Nanobody mutations against a RelE/ParE family toxin

Target, a type II toxin-antitoxin system RelE/ParE family toxin from Alphaproteobacteria: MPLEILRSPAAEADLFDIWAFIAEDSVSAADRHLRRLMEVLHTLAAAPAMGRERGELAPGLRSFPVGNYALYYRIEGNSLILVRALNAARQAEPDLFID

Starting binder, a 122-residue nanobody (VHH): QVQLQESGGGLVQAGGSLRLSCAVSGSTSSILVYGWYRQAPGKQREFVASILGDDRPKYRDSVKGRFTISRDNAKNTVYLQMNSLKPEDTAVYYCNANEFLGPFFGDDYAYWGQGTQVTVSS

In silico complex, binder last:
């Protein structure tokens, strides 16, 4: 039974920023990319152990790459919480995941 | 359902200013993002500005510094302040409201107004 997907305010802002960046060139491309990110998130909700454990960044954190981006999430009860969606080339530091 | 009505378009000389308004009515509790788009004849509709909530605006590069998107929640209105207008800004401007960050899940995540014409003469 797949987990319920929730997004933190920071993750919503990240996704909005990603969309806006791509939409400069093409709204349709931006929409497709966000759809891909959400489809991957649904896959993770069904199999949350697929992501790499990133306990060095925050307790319980996992990450999963999608193209040029990485989804950072954790499991809380029956929910998968998307914590951040960041450019994969960006070096992740623990301060990016502070509640 | 959400209804959007644009106003404030018109003819203006290059270098001038216009303020577009988008009156929002209906059930807006699920709207996450409001935006402005524009379409010139024979071209695709292009992104101009959008705002997540009421405090995170984004702009296409060609309008950054000249255009400002804002919301007035008391009036249920979204604005686009357009300064230093150029002939290339000539287009029909559309207001948009999205229940999600983009139109990729389900059928009715996005609502559109009918558009308002902006014409910038050189």
């Amino acid at each position: 039974m797949p987990l319920e997907i929730l997004r933190s305010p920071a993750a919503e802002a990240d996704l909005f920023d990603i969309w806006a960046f791509i939409a400069e060139d093409s709204v349709s491309a931006a929409d497709r990319h966000l759809r891909r990110l959400m489809e991957v998130l649904h896959t993770l909700a069904a199999a949350p152990a697929m992501g790499r454990e990133r306990g060095e960044l925050a307790p319980g954190l996992r990450s999963f790459p999608v193209g040029n981006y990485a989804l950072y999430y954790r499991i809380e009860g029956n929910s998968l919480i998307l914590v951040r969606a960041l450019n994969a080339a960006r070096q992740a530091e623990p301060d990016l995941f502070i509640d | 359902q959400v209804q959007l009505q644009e106003s404030g378009g018109g003819l203006v000389q290059a270098g001038g200013s216009l303020r577009l308004s988008c009156a929002v009515s209906g059930s807006t509790s699920s709207i996450l993002v409001y935006g402005w788009y524009r379409q010139a004849p024979g071209k695709q509709r292009e992104f101009v500005a959008s705002i997540l909530g009421d405090d995170r605006p984004k702009y296409r590069d060609s309008v950054k510094g000249r255009f400002t998107i804002s919301r007035d929640n008391a009036k249920n209105t979204v604005y686009l302040q357009m300064n230093s207008l150029k002939p290339e800004d000539t287009a029909v401007y559309y207001c948009n409201a999205n229940e999600f960050l983009g139109p990729f899940f389900g059928d009715d995540y996005a609502y559109w107004g009918q558009g308002t014409q902006v014409t910038v003469s050189s």

The site covered two helical stretches of the target, E12 to E24 and V27 to M38, plus R7 on a strand. It mixed nonpolar residues such as L15, F16, W19 and L34 with acidic ones such as D17, E24 and D31. No experiment stands behind these structures or outcomes; all are predictions. Numbering is sequential along each chain and follows no antibody scheme. Mutations always refer to the binder, and each step began from the parent, the best design up to that point.

Step 1. I51E put an acid in CDR2, where the isoleucine only grazed target F16. The mutant was a weaker predicted hit than the parent and was dropped. E51 grazed F16 too, so the contacts did not explain the loss. This position usually faces a nanobody's core, where a charge may have been unsettling.

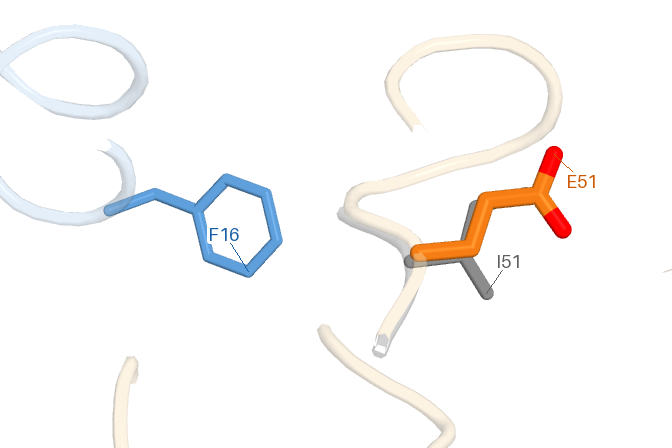
I51E beside target F16, with the old side chain in gray, the new one in orange and target residues in blue. Dashes in these pictures mark polar contacts in a single prediction; the text counts only contacts that most of the models share.

Step 2. L52K replaced a CDR2 leucine that lay against target A13 and F16. The binder was predicted to stick far worse than the parent, which was retained. No reliable bound arrangement emerged. A charged amine was probably a poor cover for this nonpolar patch.

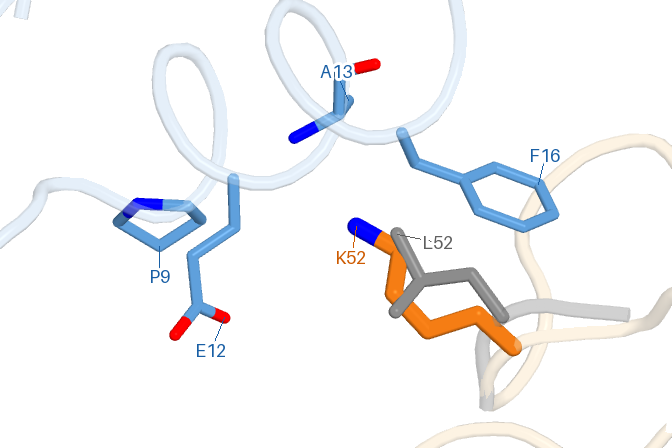
L52K laid onto the parent's pose, with target P9, E12, A13 and F16.

Step 3. S50T added a methyl group to a CDR2 serine that touched target F16. The modelled interface became neither stronger nor weaker, and S50 stayed. T50 reached target W19 as well as F16, and binder R60 gained a hydrogen bond to the backbone of target E24, but these additions brought no clear benefit.

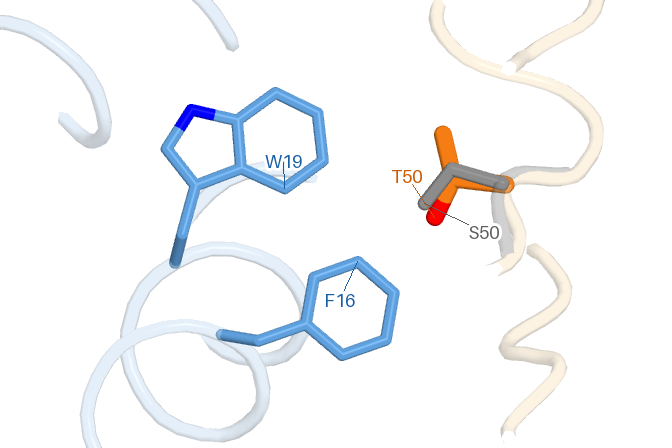
S50T with target F16 and W19.

Step 4. L52H, F100S and L101F were made together. L52 had rested on target A13 and F16; in CDR3, F100 had no consistent partner and L101 touched target L15. The predicted complex was far looser than the parent's, and the set was discarded. The mutant could not be placed with confidence. Losing L52 was a plausible cause given step 2, but the three effects could not be separated.

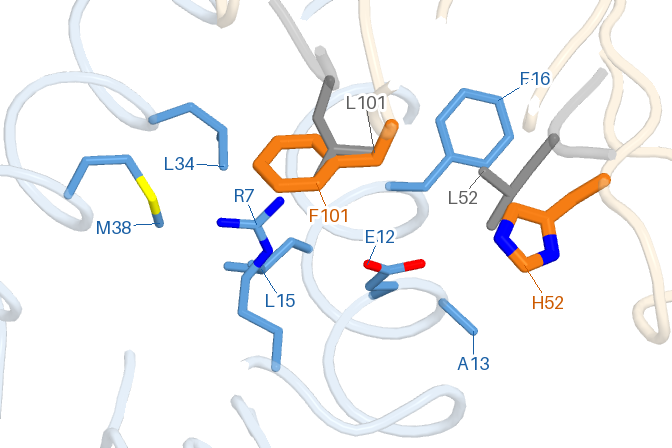
L101F and L52H with target R7, E12, A13, L15, F16, L34 and M38.

Step 5. E99D shortened a CDR3 acid that had no lasting contact with the target. It seemed to enhance predicted affinity, and the mutant became the parent. D99 also stayed clear of the target, but binder L101 now reached target L34. The effect was probably indirect, through the way the loop sat.

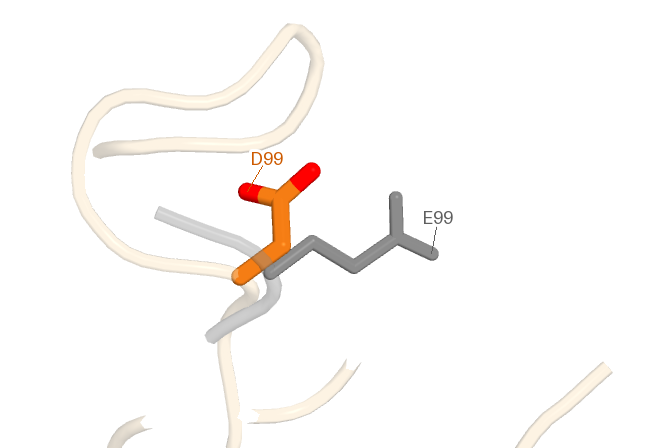
E99D, with no target residue near enough to draw.

Step 6. R56H changed a CDR2 arginine that leaned on target A13 and F16 and formed a salt bridge with D17. The mutant was a stronger predicted hit than the parent and replaced it. H56 kept both packing contacts and hydrogen-bonded to D17, while binder R60 gained a hydrogen bond to the backbone of target E24. A compact ring may have covered this spot with less flexibility to lose than arginine.

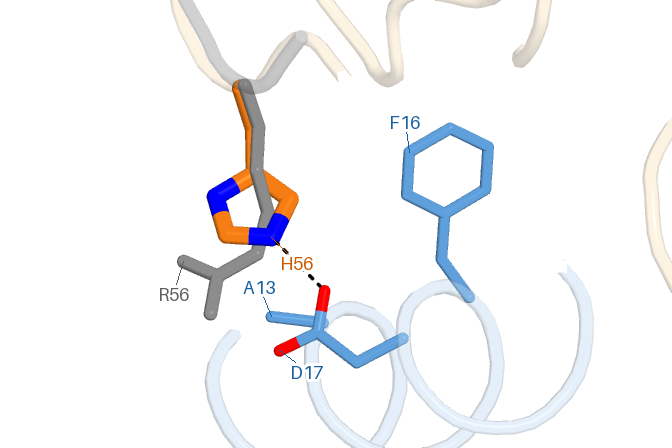
R56H with target A13, F16 and D17.

Step 7. D107M removed a CDR3 negative charge that sat close to target D31. The binder was expected to stick about as well as the parent, so D107 remained. M107 met target V27 and made a backbone hydrogen bond to D31. Either the like-charge pairing had cost little, or something offset its removal.

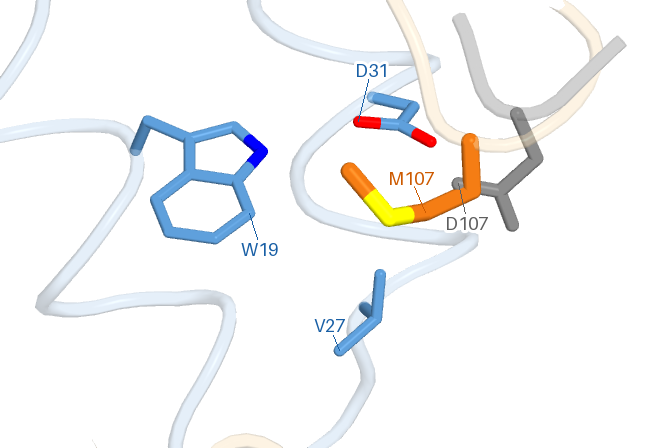
D107M with target W19, V27 and D31.

Step 8. Y59N swapped a CDR2 tyrosine, which just brushed target E24, for a small amide. The computed interface held about the same strength, and the parent stood. N59 brushed E24 just as lightly, suggesting that the ring had contributed little.

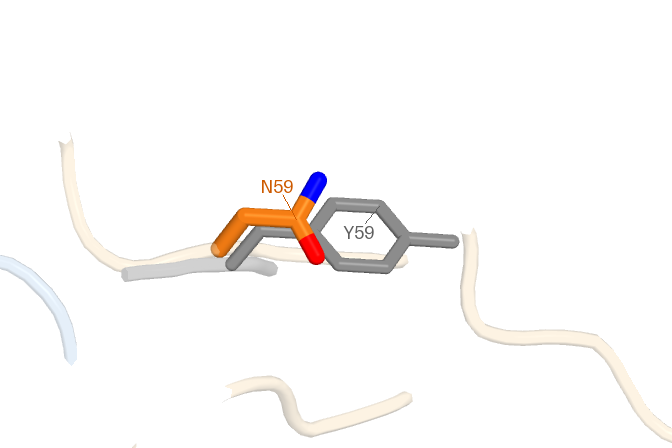
Y59N, with no target residue near enough to draw.

Step 9. L101V shortened a CDR3 leucine that by now nestled among target R7, L15, L34 and M38. It appeared to diminish predicted affinity and was not kept. V101 held no steady contact, and binder D107 no longer sat by target D31. Valine probably lacked the reach or shape for this largely nonpolar patch.

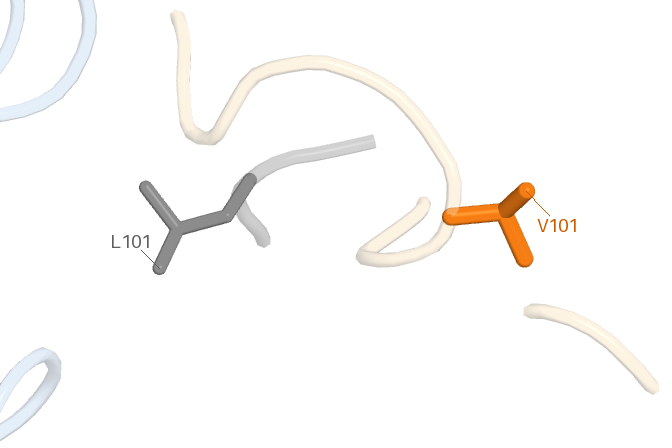
L101V, with the parent laid onto the new pose and no target residue near enough to draw.

Step 10. F100Y added a hydroxyl to a CDR3 ring that, in this parent, lay against target L15, F16 and W19. The modelled complex was much looser, and F100 was retained. Y100 kept only L15. Binder L101 lost target L15 and L34, although binder F105 picked up M38. The hydroxyl may have been hard to bury in this hydrophobic spot, displacing the loop.

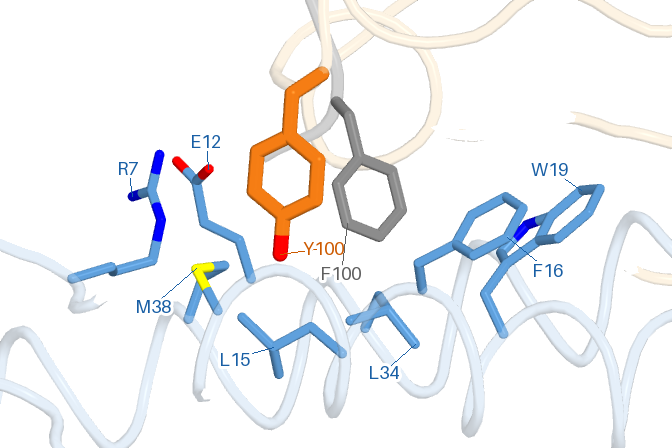
F100Y with target R7, E12, L15, F16, W19, L34 and M38.

Step 11. F105W, Y109L and A110D changed CDR3 together. F105 had touched target D31 and L34 and made a backbone hydrogen bond to R35, while the other two had no regular partners. The mutant was a stronger predicted hit, and all three mutations entered the parent. W105 lay across D31, L34 and R35; L109 and D110 remained off the target. The broader indole may have fitted this helix better, but no mutation could be credited alone.

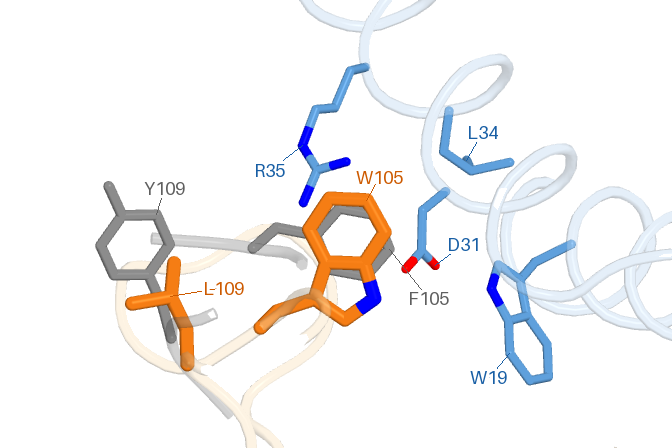
F105W and Y109L with target W19, D31, L34 and R35.

Step 12. Y59F, L101N and G106S were combined. Y59 had skimmed target E24, G106 had skimmed D31 and R35, and L101 had sat among R7, L15, L34 and M38. The binder was predicted to stick worse than the parent and was set aside. F59 still skimmed E24, but N101 and S106 made no stable contact, and binder W105 lost D31 and R35. Binder Y37 gained target W19, and binder F100 a backbone hydrogen bond to R7. A polar amide at 101 was the likeliest cause of the loss, though it was not tested alone.

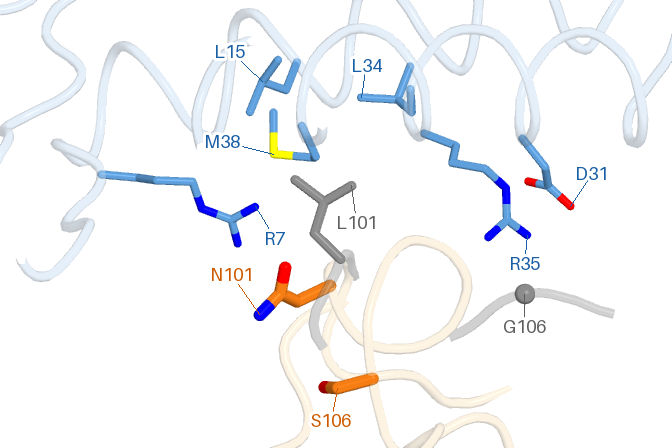
L101N and G106S with target R7, L15, D31, L34, R35 and M38.

Step 13. W105R replaced the indole covering target D31, L34 and R35 with a positive side chain. The predicted interface became far weaker, and W105 stayed. R105 found no steady partner, not even D31, and target L34 lost binder L101 while gaining F100. The spot seemed to need a broad ring, and target R35 may also have repelled the charge.

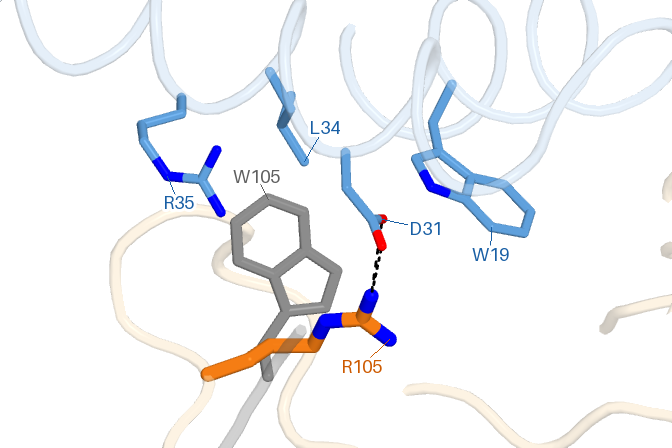
W105R with target W19, D31, L34 and R35.

Step 14. W105K put lysine in place of the same tryptophan on target D31, L34 and R35. It seemed to cut computed affinity sharply and was dropped. K105 did not settle on the target, and new contacts from binder F100 to L34 and binder F104 to R35 did not compensate. As with arginine, a flexible cation apparently could not stand in for aromatic packing.

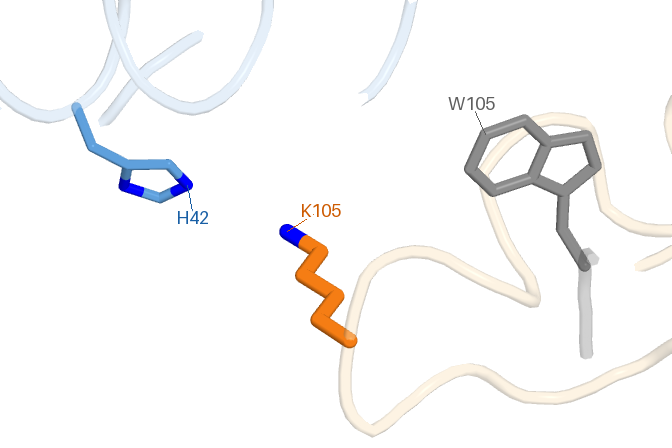
W105K, with the parent laid onto the new pose and target H42 drawn.

Step 15. I51V trimmed the CDR2 isoleucine that grazed target F16. The predicted complex was about as tight as the parent's, and I51 stayed. V51 made the same faint contact, and the smaller nonpolar side chain appeared to be tolerated.

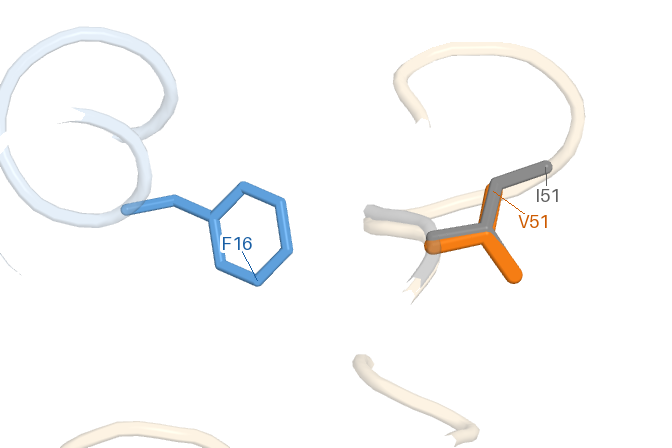
I51V with target F16.

Step 16. I51M tried an unbranched side chain at the same position on the fringe of target F16. The mutant was a comparable predicted hit to the parent and was not adopted. M51 again only grazed F16. With steps 1 and 15, this suggested that nonpolar character mattered more here than exact shape.

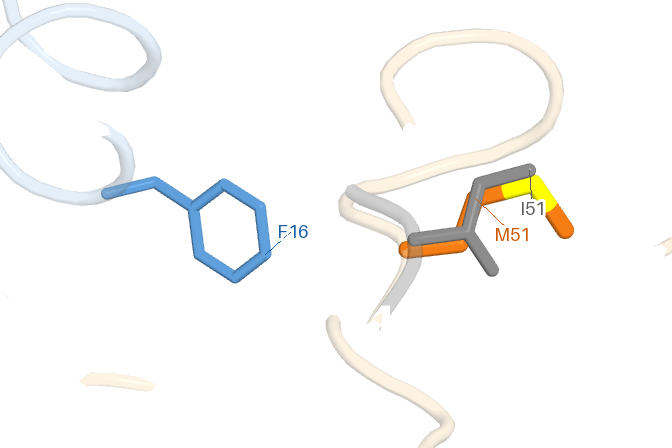
I51M with target F16.

Step 17. L101I moved the branch point of the side chain lodged among target R7, L15, L34 and M38. The binder was predicted to stick far worse than the parent, so leucine was kept. I101 touched only R7, and binder W105 lost target D31, L34 and R35. Isoleucine matches leucine in size, so shape was the likely problem: like valine, it branches next to the backbone, which may have distorted the loop.

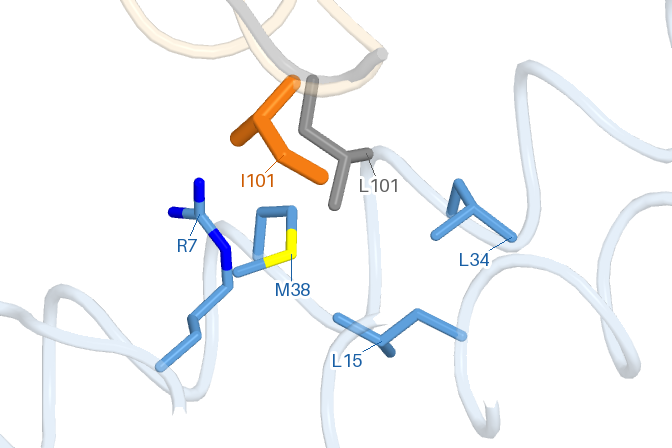
L101I with target R7, L15, L34 and M38.

Step 18. L32A, H56I and G106Y altered all three CDRs. L32 had lightly touched target E12, H56 had rested on A13 and F16 while hydrogen-bonding to D17, and G106 had skimmed D31 and R35. The modelled interface became weaker, and the parent stood. A32 had no lasting contact, I56 kept only F16, and binder L52 lost A13, although Y106 gained R35 and binder Y37 gained W19. Losing the bond to D17 may have mattered, but that change was not isolated.

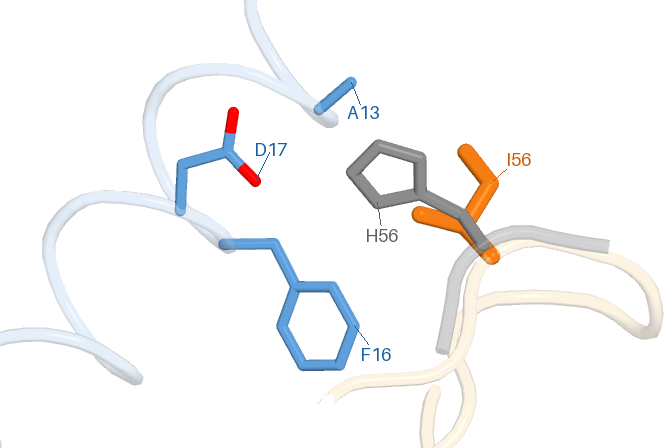
H56I with target A13, F16 and D17.

The best design was the one from step 11, carrying R56H, E99D, F105W, Y109L and A110D. It was predicted to bind far better than the starting nanobody, with a confidently modelled interface.

Final binder: QVQLQESGGGLVQAGGSLRLSCAVSGSTSSILVYGWYRQAPGKQREFVASILGDDHPKYRDSVKGRFTISRDNAKNTVYLQMNSLKPEDTAVYYCNANDFLGPFWGDDLDYWGQGTQVTVSS

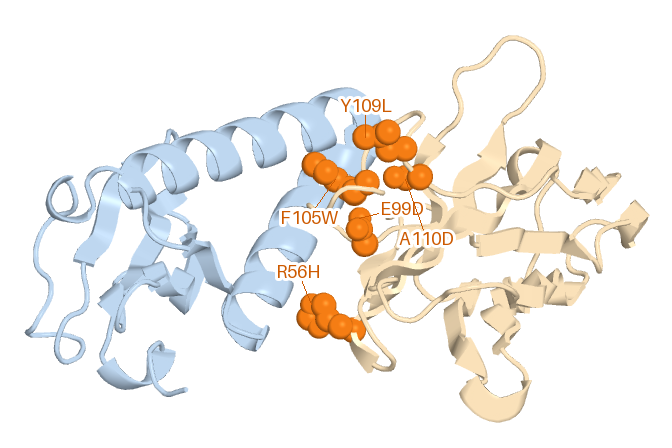
The whole final complex, with the target in pale blue, the binder in pale orange and side chains that differ from the start as orange spheres.

The predictions favored closely fitted hydrophobic side chains in CDR3: phenylalanine at 100 against target L15, F16 and W19, leucine at 101 among R7, L15, L34 and M38, and a large aromatic at 105 across D31, L34 and R35. Aspartate was preferred to glutamate at 99 despite making no steady contact. In CDR2 they favored leucine at 52 on target A13 and F16, and histidine at 56, which packed there while hydrogen-bonding to D17. Residues that were never varied completed the interface: binder V33 on target F16, Y37 on V27, F47 on W19 and A23, and salt bridges from K58 to D17 and R60 to E24.

The predictions disfavored an acid at binder position 51, lysine at 52, a ring hydroxyl at 100, branching next to the backbone at 101 and a positive charge at 105. Threonine at 50, valine or methionine at 51, asparagine at 59 and methionine at 107 made little difference. Overall, they favored covering the target's nonpolar helical face with side chains of matching shape, with polar partners placed at its acidic edge, D17 and E24.